Mutating a nanobody against an Actinomycetes ABM domain-containing protein

The target is an ABM domain-containing protein from Actinomycetes.

Target sequence: MILIVLKAQIRPEKRTEWLAGIDRYTQQVRSEPGNISFDYYQNAGDENEFVLVEVFADSAAGDAHVATQHAQEFFPFMATVVAEKPRINYQNLDGDAWSEMAEVTPVD

Starting nanobody, numbered sequentially along the chain: QVQLVESGGGLVQAGGSLTLSCVASGRTLGSYVIGWFRQAPGKEREFVAAISLMIGRTNYADSVKGRFTISRDDAKNTVYLQMNSLKPEETAVYYCAAKLGLSLEGFSEDYFYWGQGTQVTVSS

Every structure and binding outcome described here is a prediction, not an experimental measurement.

The first mutant combines I55N and R57A in CDR2 with G101N and L102I in CDR3. In the starting nanobody, Ile55 packs against the target's strand residues Ile88 and Tyr90, and Arg57 hydrogen-bonds to Asn89 and the Tyr90 backbone. Gly101 grazes the target's helical Asp63 and Val66, while Leu102 bonds to Asp63 through its backbone and rests on Val66 and Tyr90. The calculation strongly disfavors the mutant and gives it no reliable pose. Weakening the grip on the strand is a plausible cause, though no single mutation can be blamed. The starting nanobody remains the reference, the best design so far, on which each new mutant is built.

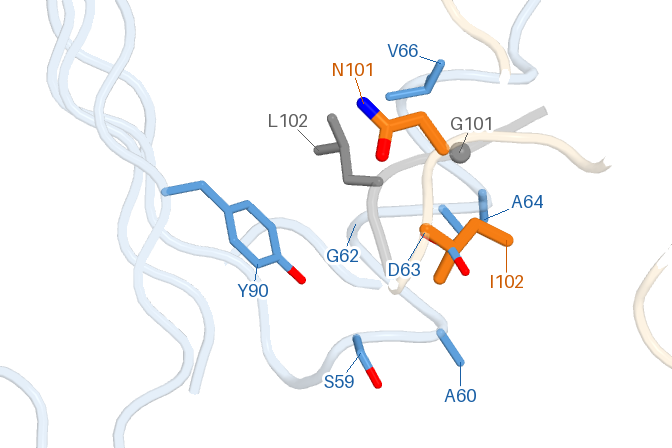
L102I and G101N near the target's Asp63, Val66 and Tyr90, with old side chains in gray, new ones in orange and target residues in blue. Only one of the repeated predictions is pictured each time, with dashes for its possible hydrogen bonds; only those that persist from model to model count as bonds in the text.

The second mutant pairs S31N with L102T. Ser31, in CDR1, hydrogen-bonds to the target's Gln72, and Leu102 covers its Val66 and Tyr90. This pair is also strongly disfavored, and no dependable complex emerges. Threonine is smaller and more polar than leucine, so it may cover that hydrophobic patch poorly, but asparagine at 31 could contribute too.

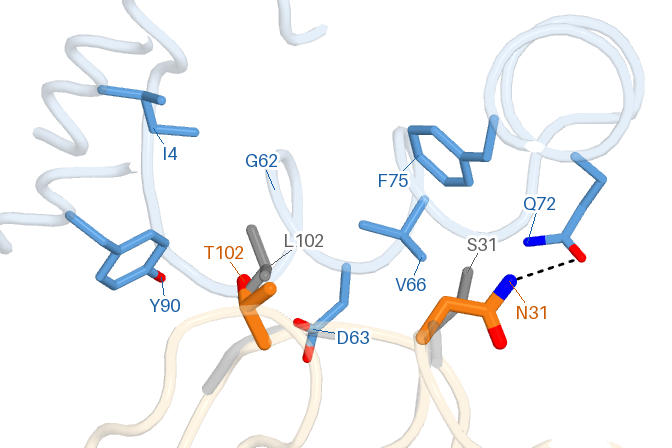
L102T and S31N with the target's Val66, Tyr90 and Gln72.

Next come M54A, K99R, L100F and S103G. The nanobody's Met54 lies against the target's Val66 and Phe75, Lys99 forms a salt bridge with Asp63, Leu100 touches Ala67, and Ser103 bonds to Asp63 through both backbone and side chain. The result is heavily disfavored, with no trustworthy placement on the target. Alanine gives up most of methionine's hydrophobic surface and glycine loses the serine hydroxyl, either of which might matter.

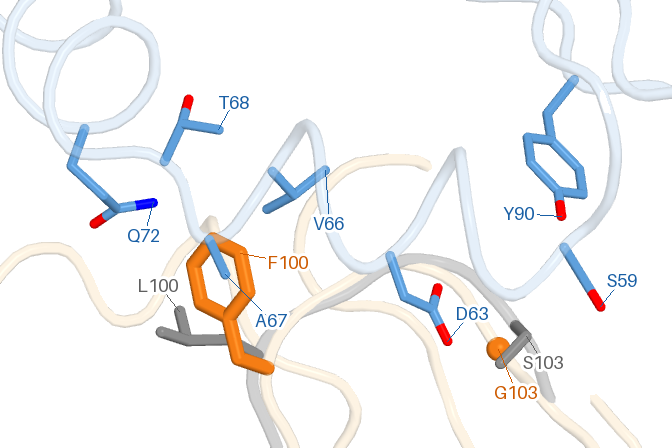
L100F and S103G near the target's Asp63, Val66 and Ala67.

R57M, L100S, G101N and L102W together alter the arginine that bonds to the target's strand and the CDR3 stretch lying along its Asp63, Val66 and Ala67. The calculation weighs heavily against them and cannot settle on a binding mode. Methionine lacks arginine's hydrogen-bond donors, and tryptophan may be too bulky for the leucine's site, although these effects cannot be separated.

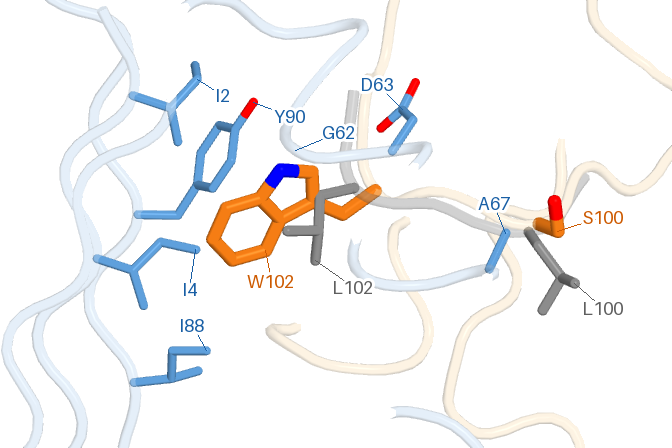
L102W and L100S near the target's Ile4, Asp63, Ala67 and Tyr90.

Another mutant carries L100F and S103I, replacing the leucine on the target's Ala67 and the serine bonded to its Asp63. It is strongly disfavored, and its pose is uncertain. Isoleucine would put a branched hydrocarbon beside a carboxylate that it cannot bond to. L100F also appeared in an earlier disfavored set, so it is equally suspect.

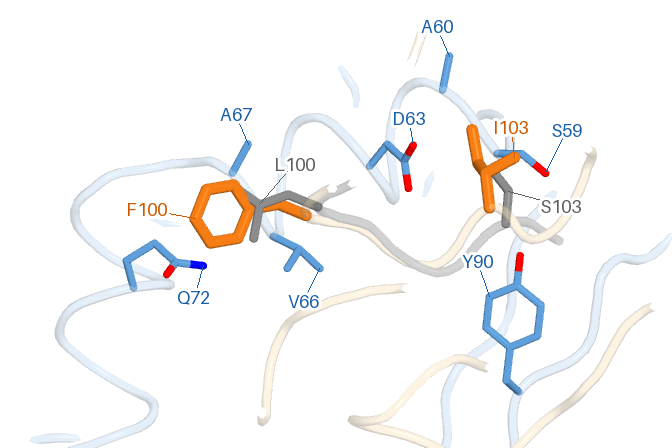
S103I and L100F near the target's Asp63, Val66 and Ala67.

S31W, I55F, R57I and L100R reach across all three loops, changing the residues that meet the target's Gln72, Ile88 and Tyr90, Asn89, and Ala67, respectively. Here the calculation is sharply unfavorable and yields no credible pose. Larger side chains at 31, 55 and 100 may crowd the interface, while isoleucine at 57 cannot reproduce arginine's hydrogen bonds.

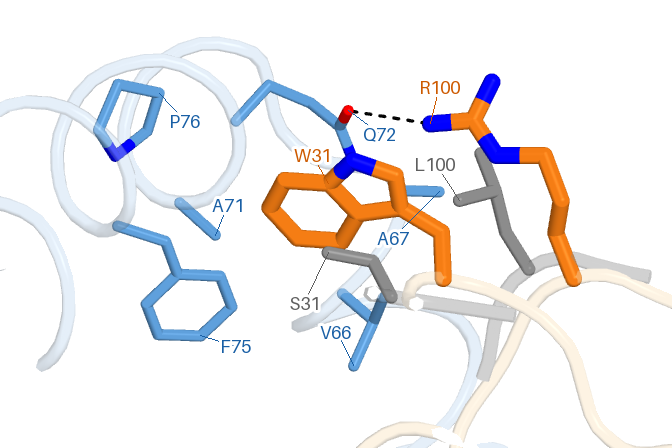
S31W and L100R near the target's Ala67, Gln72 and Phe75.

S31D changes only the CDR1 serine that bonds to the target's Gln72. The calculation disfavors it. Asp31 keeps a bond to Gln72 and adds packing against the target's Phe75, and the nanobody's Leu100 now touches Gln72. These gains do not explain the result, though a charge beside an aromatic ring may pay a price for shedding water. Ser31 stays.

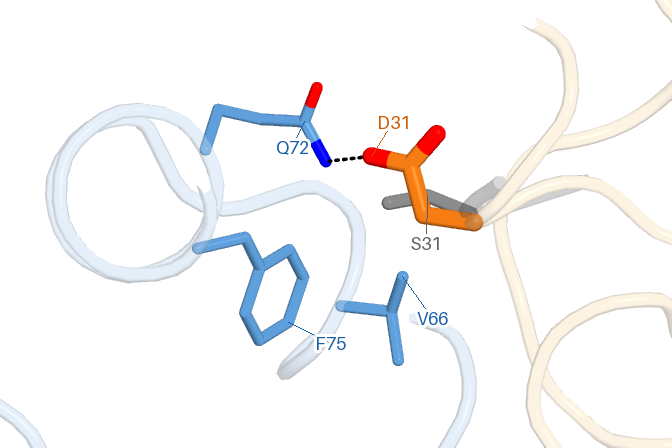
S31D with the target's Val66, Gln72 and Phe75.

Y111D replaces a CDR3 tyrosine that makes no persistent contact with the target. This mutation is favored by the calculation and enters the reference. Asp111 makes no lasting contact either. Elsewhere, the nanobody's Arg57 gains packing on the target's Tyr90, while Ser103 loses its side-chain bond to Asp63. The contacts offer no clear explanation, and an indirect effect on loop shape is one possibility.

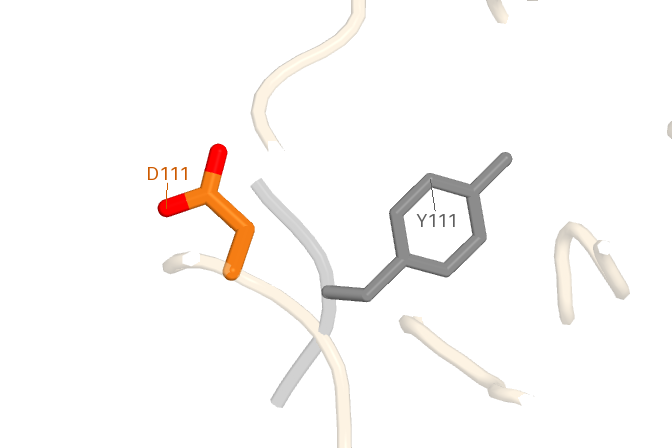
Y111D, with no target residue close enough to be drawn.

G101S and L102F are then made on the Y111D reference. Gly101 only brushes the target's Asp63 and Val66, while Leu102 has its backbone bond to Asp63 and its packing on Val66 and Tyr90. The pair is disfavored. Ser101 bonds to Asp63, and Phe102 spreads over the target's Ile4, Gly62, His65, Val66 and Tyr90. The nanobody's Leu100 and Ser103 also gain packing, on Val66 and Tyr90 respectively. However, positions 102 and 103 both lose their backbone bonds to Asp63. The added bulk probably shifts the loop, and the extra packing does not seem to compensate.

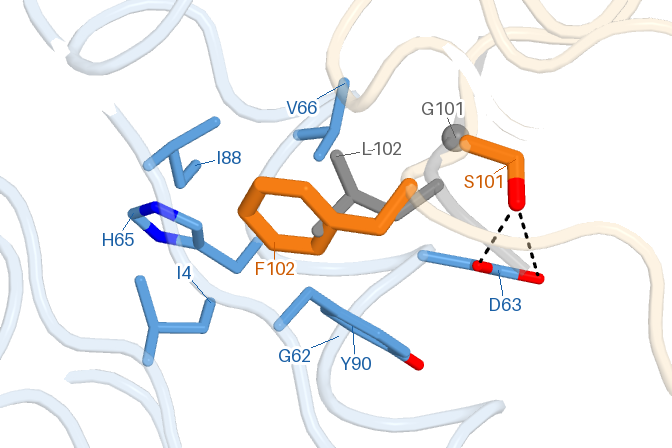
L102F and G101S with the target's Ile4, Asp63, His65, Val66 and Tyr90.

R27L exchanges a CDR1 arginine that, in the current reference, hydrogen-bonds to the target's Gln72. The calculation comes out against it. Leu27 has no stable contact with the target, and its side chain cannot hydrogen-bond, which suggests that this spot is better served by a polar residue. Arg27 is retained.

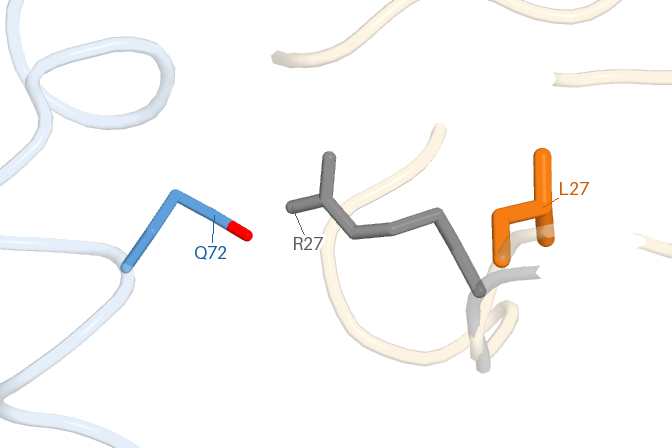
R27L with the target's Gln72.

I55T alters the CDR2 isoleucine that sits on the target's Ile88 and Tyr90. It is disfavored relative to the reference. Thr55 still touches both residues, and the nanobody gains bonds from Thr28 to the target's Gln72 and from Ser103 to Asp63, plus packing of Met54 on Ile88. The likely cost is that a smaller, hydroxyl-bearing side chain matches this hydrophobic surface less well, even with the same neighbors.

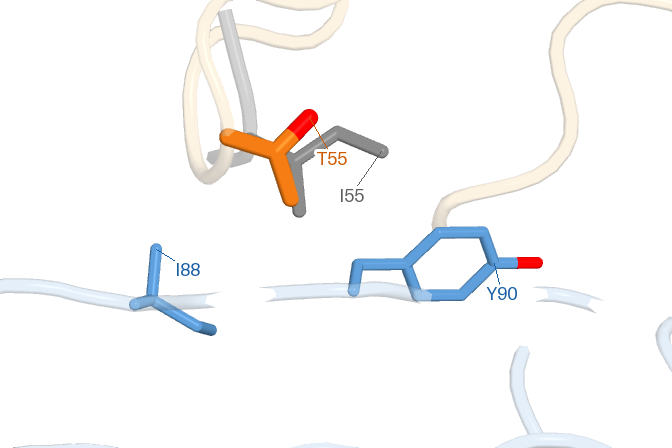
I55T with the target's Ile88 and Tyr90.

The next mutant has R57W, L100A, G101P and L102V. Arg57 now packs on the target's Tyr90 and bonds to its backbone, Leu100 touches Ala67 and Gln72, and Gly101 and Leu102 lie by Asp63 and Val66. The calculation strongly disfavors the combination, leaving its position on the target unresolved. Proline may distort the loop where it meets Asp63, and shortening both leucines would remove hydrophobic surface.

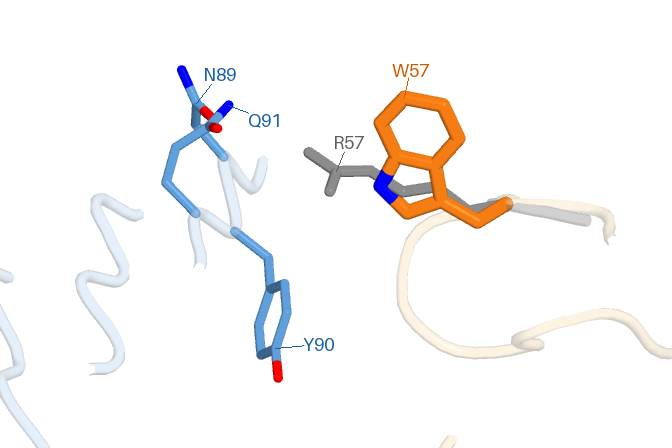
R57W with the target's Asn89, Tyr90 and Gln91.

R57S, G101A, L102F and S103L change the arginine on the target's Tyr90, the glycine beside its helix, and the residues whose backbones bond to its Asp63. Again the mutant is strongly disfavored and lacks a convincing pose. L102F accompanied the loss of those backbone bonds earlier, so similar crowding is possible, perhaps compounded by a serine too short to stand in for Arg57.

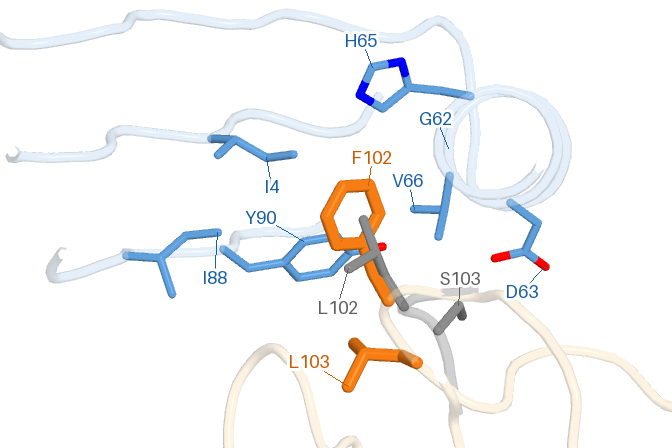
L102F and S103L near the target's Asp63, Val66 and Tyr90.

T28N in CDR1 is paired with E105D in CDR3. Thr28 has no regular partner on the target, and Glu105 only skims its Ser59 and Asn92. The calculation favors this mutant, and both mutations join Y111D in the reference. Asn28 hydrogen-bonds to the backbone and side chain of the target's Gln72 and packs on Pro76. Asp105 remains a marginal contact, while Ser103 recovers its side-chain bond to Asp63. An amide can both donate and accept hydrogen bonds, which suits a glutamine partner, although neither mutation is tested alone.

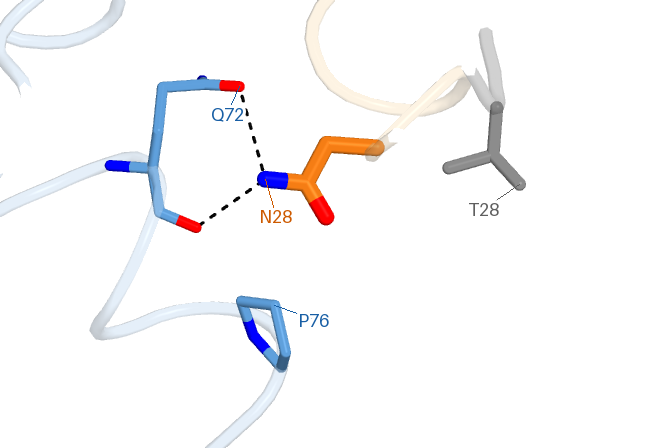
T28N with the target's Gln72 and Pro76.

N28D, K99R, L100G and D105S follow. Asn28 holds the target's Gln72 and Pro76, Lys99 pairs with Asp63, Leu100 rests on Ala67, and Asp105 lightly meets Ser59 and Asn92. This set is heavily disfavored, and no reliable complex forms in the model. Aspartate lacks asparagine's donor group, and glycine removes the leucine side chain entirely. Arginine keeps the charge at 99 but changes its geometry, so it may also contribute.

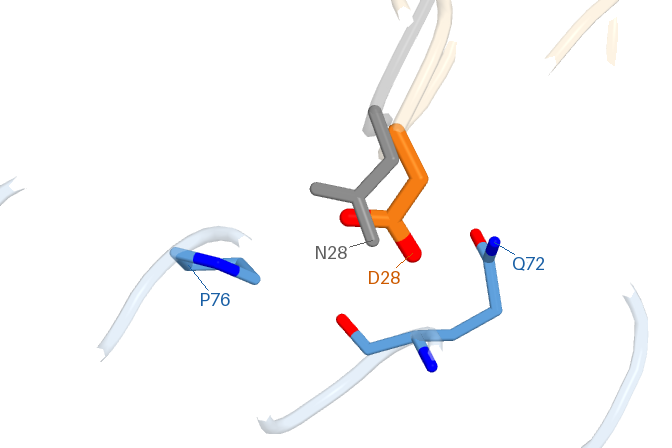
N28D near the target's Gln72 and Pro76.

Another combination is N28L, R57S, L102I and S103P, at positions that engage the target's Gln72 and Pro76, Tyr90, Val66, and Asp63. The calculation goes strongly against it, with the pose left in doubt. Proline has no backbone NH to offer Asp63, and leucine at 28 cannot replace the amide's bonds, so the mutant probably loses polar anchors in several places.

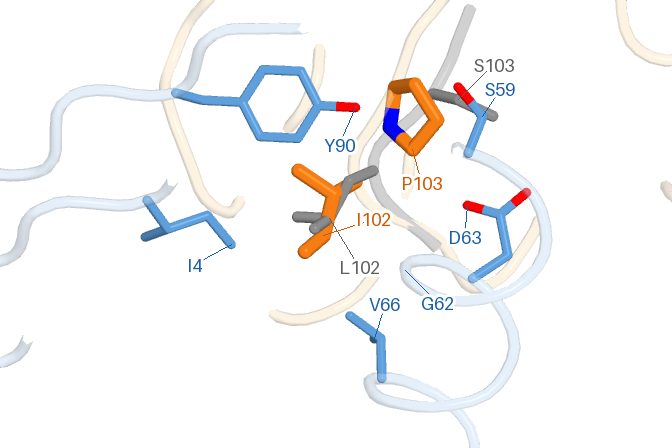
L102I and S103P near the target's Asp63, Val66 and Tyr90.

L102I, F107Y, D110A and F112L all lie in CDR3. Leu102 meets the target's Asp63, Val66 and Tyr90, whereas Phe107, Asp110 and Phe112 have no sustained contact. This mutant is favored by the calculation and becomes the reference. Ile102 preserves the leucine's backbone bond and packing, and the other new residues still have no steady partner on the target. The nanobody's Asp105 now packs against the target's Ser59 and hydrogen-bonds to it. A subtle reshaping of the loop could be responsible, but no one mutation can take the credit. L102I also appeared in two strongly disfavored mutants, a reminder that a combination says little about each member.

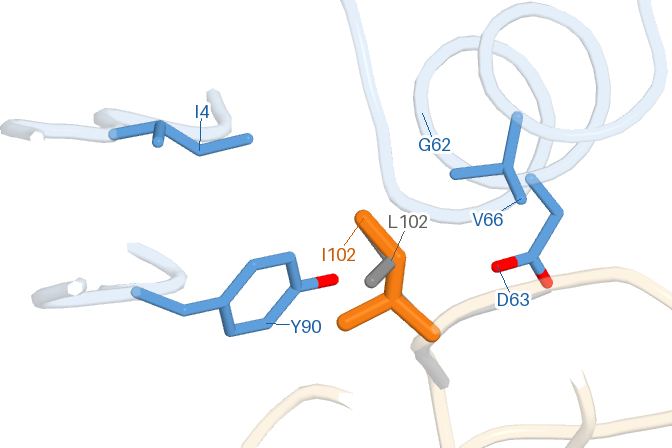
L102I with the target's Ile4, Asp63, Val66 and Tyr90.

S103K replaces the serine whose backbone and hydroxyl both bond to the target's Asp63. The mutation is strongly disfavored, so Ser103 stays. Lys103 keeps the backbone bond but forms no salt bridge. The nanobody's Tyr107 gains a bond to Asp63 and Leu100 touches Gln72, yet Met54 loses contact with the target's Ile88, Ile102 with Val66, and Asp105 its bond to Ser59. Because the Y111D mutant was favored without the hydroxyl bond, the larger problem is probably lysine's size disturbing the surrounding interface.

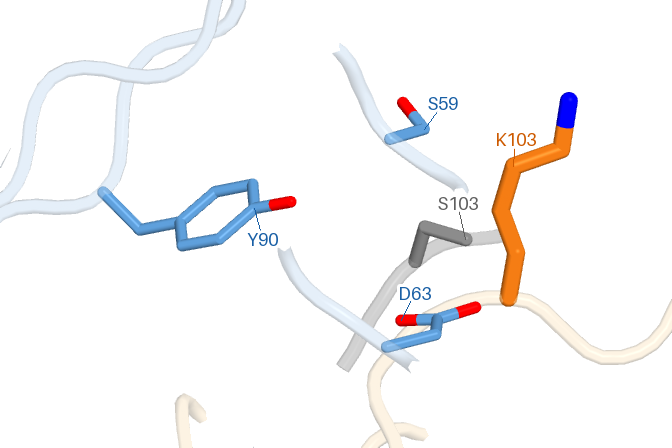
S103K with the target's Ser59, Asp63 and Tyr90.

The best design overall carries T28N, L102I, E105D, F107Y, D110A, Y111D and F112L. The calculation strongly favors it over the starting nanobody and models its interface with confidence.

Final sequence: QVQLVESGGGLVQAGGSLTLSCVASGRNLGSYVIGWFRQAPGKEREFVAAISLMIGRTNYADSVKGRFTISRDDAKNTVYLQMNSLKPEETAVYYCAAKLGISLDGYSEADLYWGQGTQVTVSS

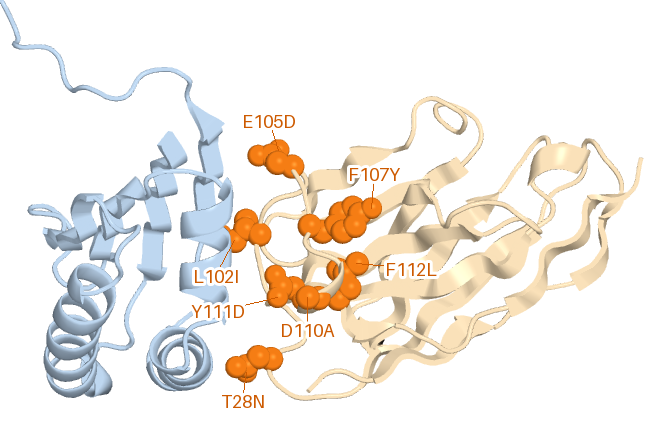
The final complex, with the target in pale blue, the nanobody in pale orange and the side chains that differ from the start as orange spheres.

Against this target, the predictions favor a CDR3 anchored on the helical Asp63, using the nanobody's Lys99 for a salt bridge, the backbones of 102 and 103 for hydrogen bonds, and a small serine at 103. Gly101 is retained beside them, and Asp105 bonds to the target's Ser59 and Asn92. The target's hydrophobic surface of Val66, Ala67, Phe75, Ile88 and Tyr90 suits medium-sized nonpolar side chains: Met54, Ile55, Leu100, and leucine or isoleucine at 102. Arg57 serves the target's strand by packing on Tyr90 and bonding to its backbone. In CDR1, the predictions prefer hydrogen-bond donors facing the target's Gln72, namely Arg27, Asn28 and Ser31.

The single mutations argue against leucine at 27, aspartate at 31, threonine at 55 and lysine at 103. The combinations suggest, less certainly, avoiding aromatic bulk at 100 and 102 and the replacement of Arg57. Every favored mutant changes residues with little or no target contact while keeping the core chemistry, whereas replacing several established contacts at once is consistently disfavored by the calculation.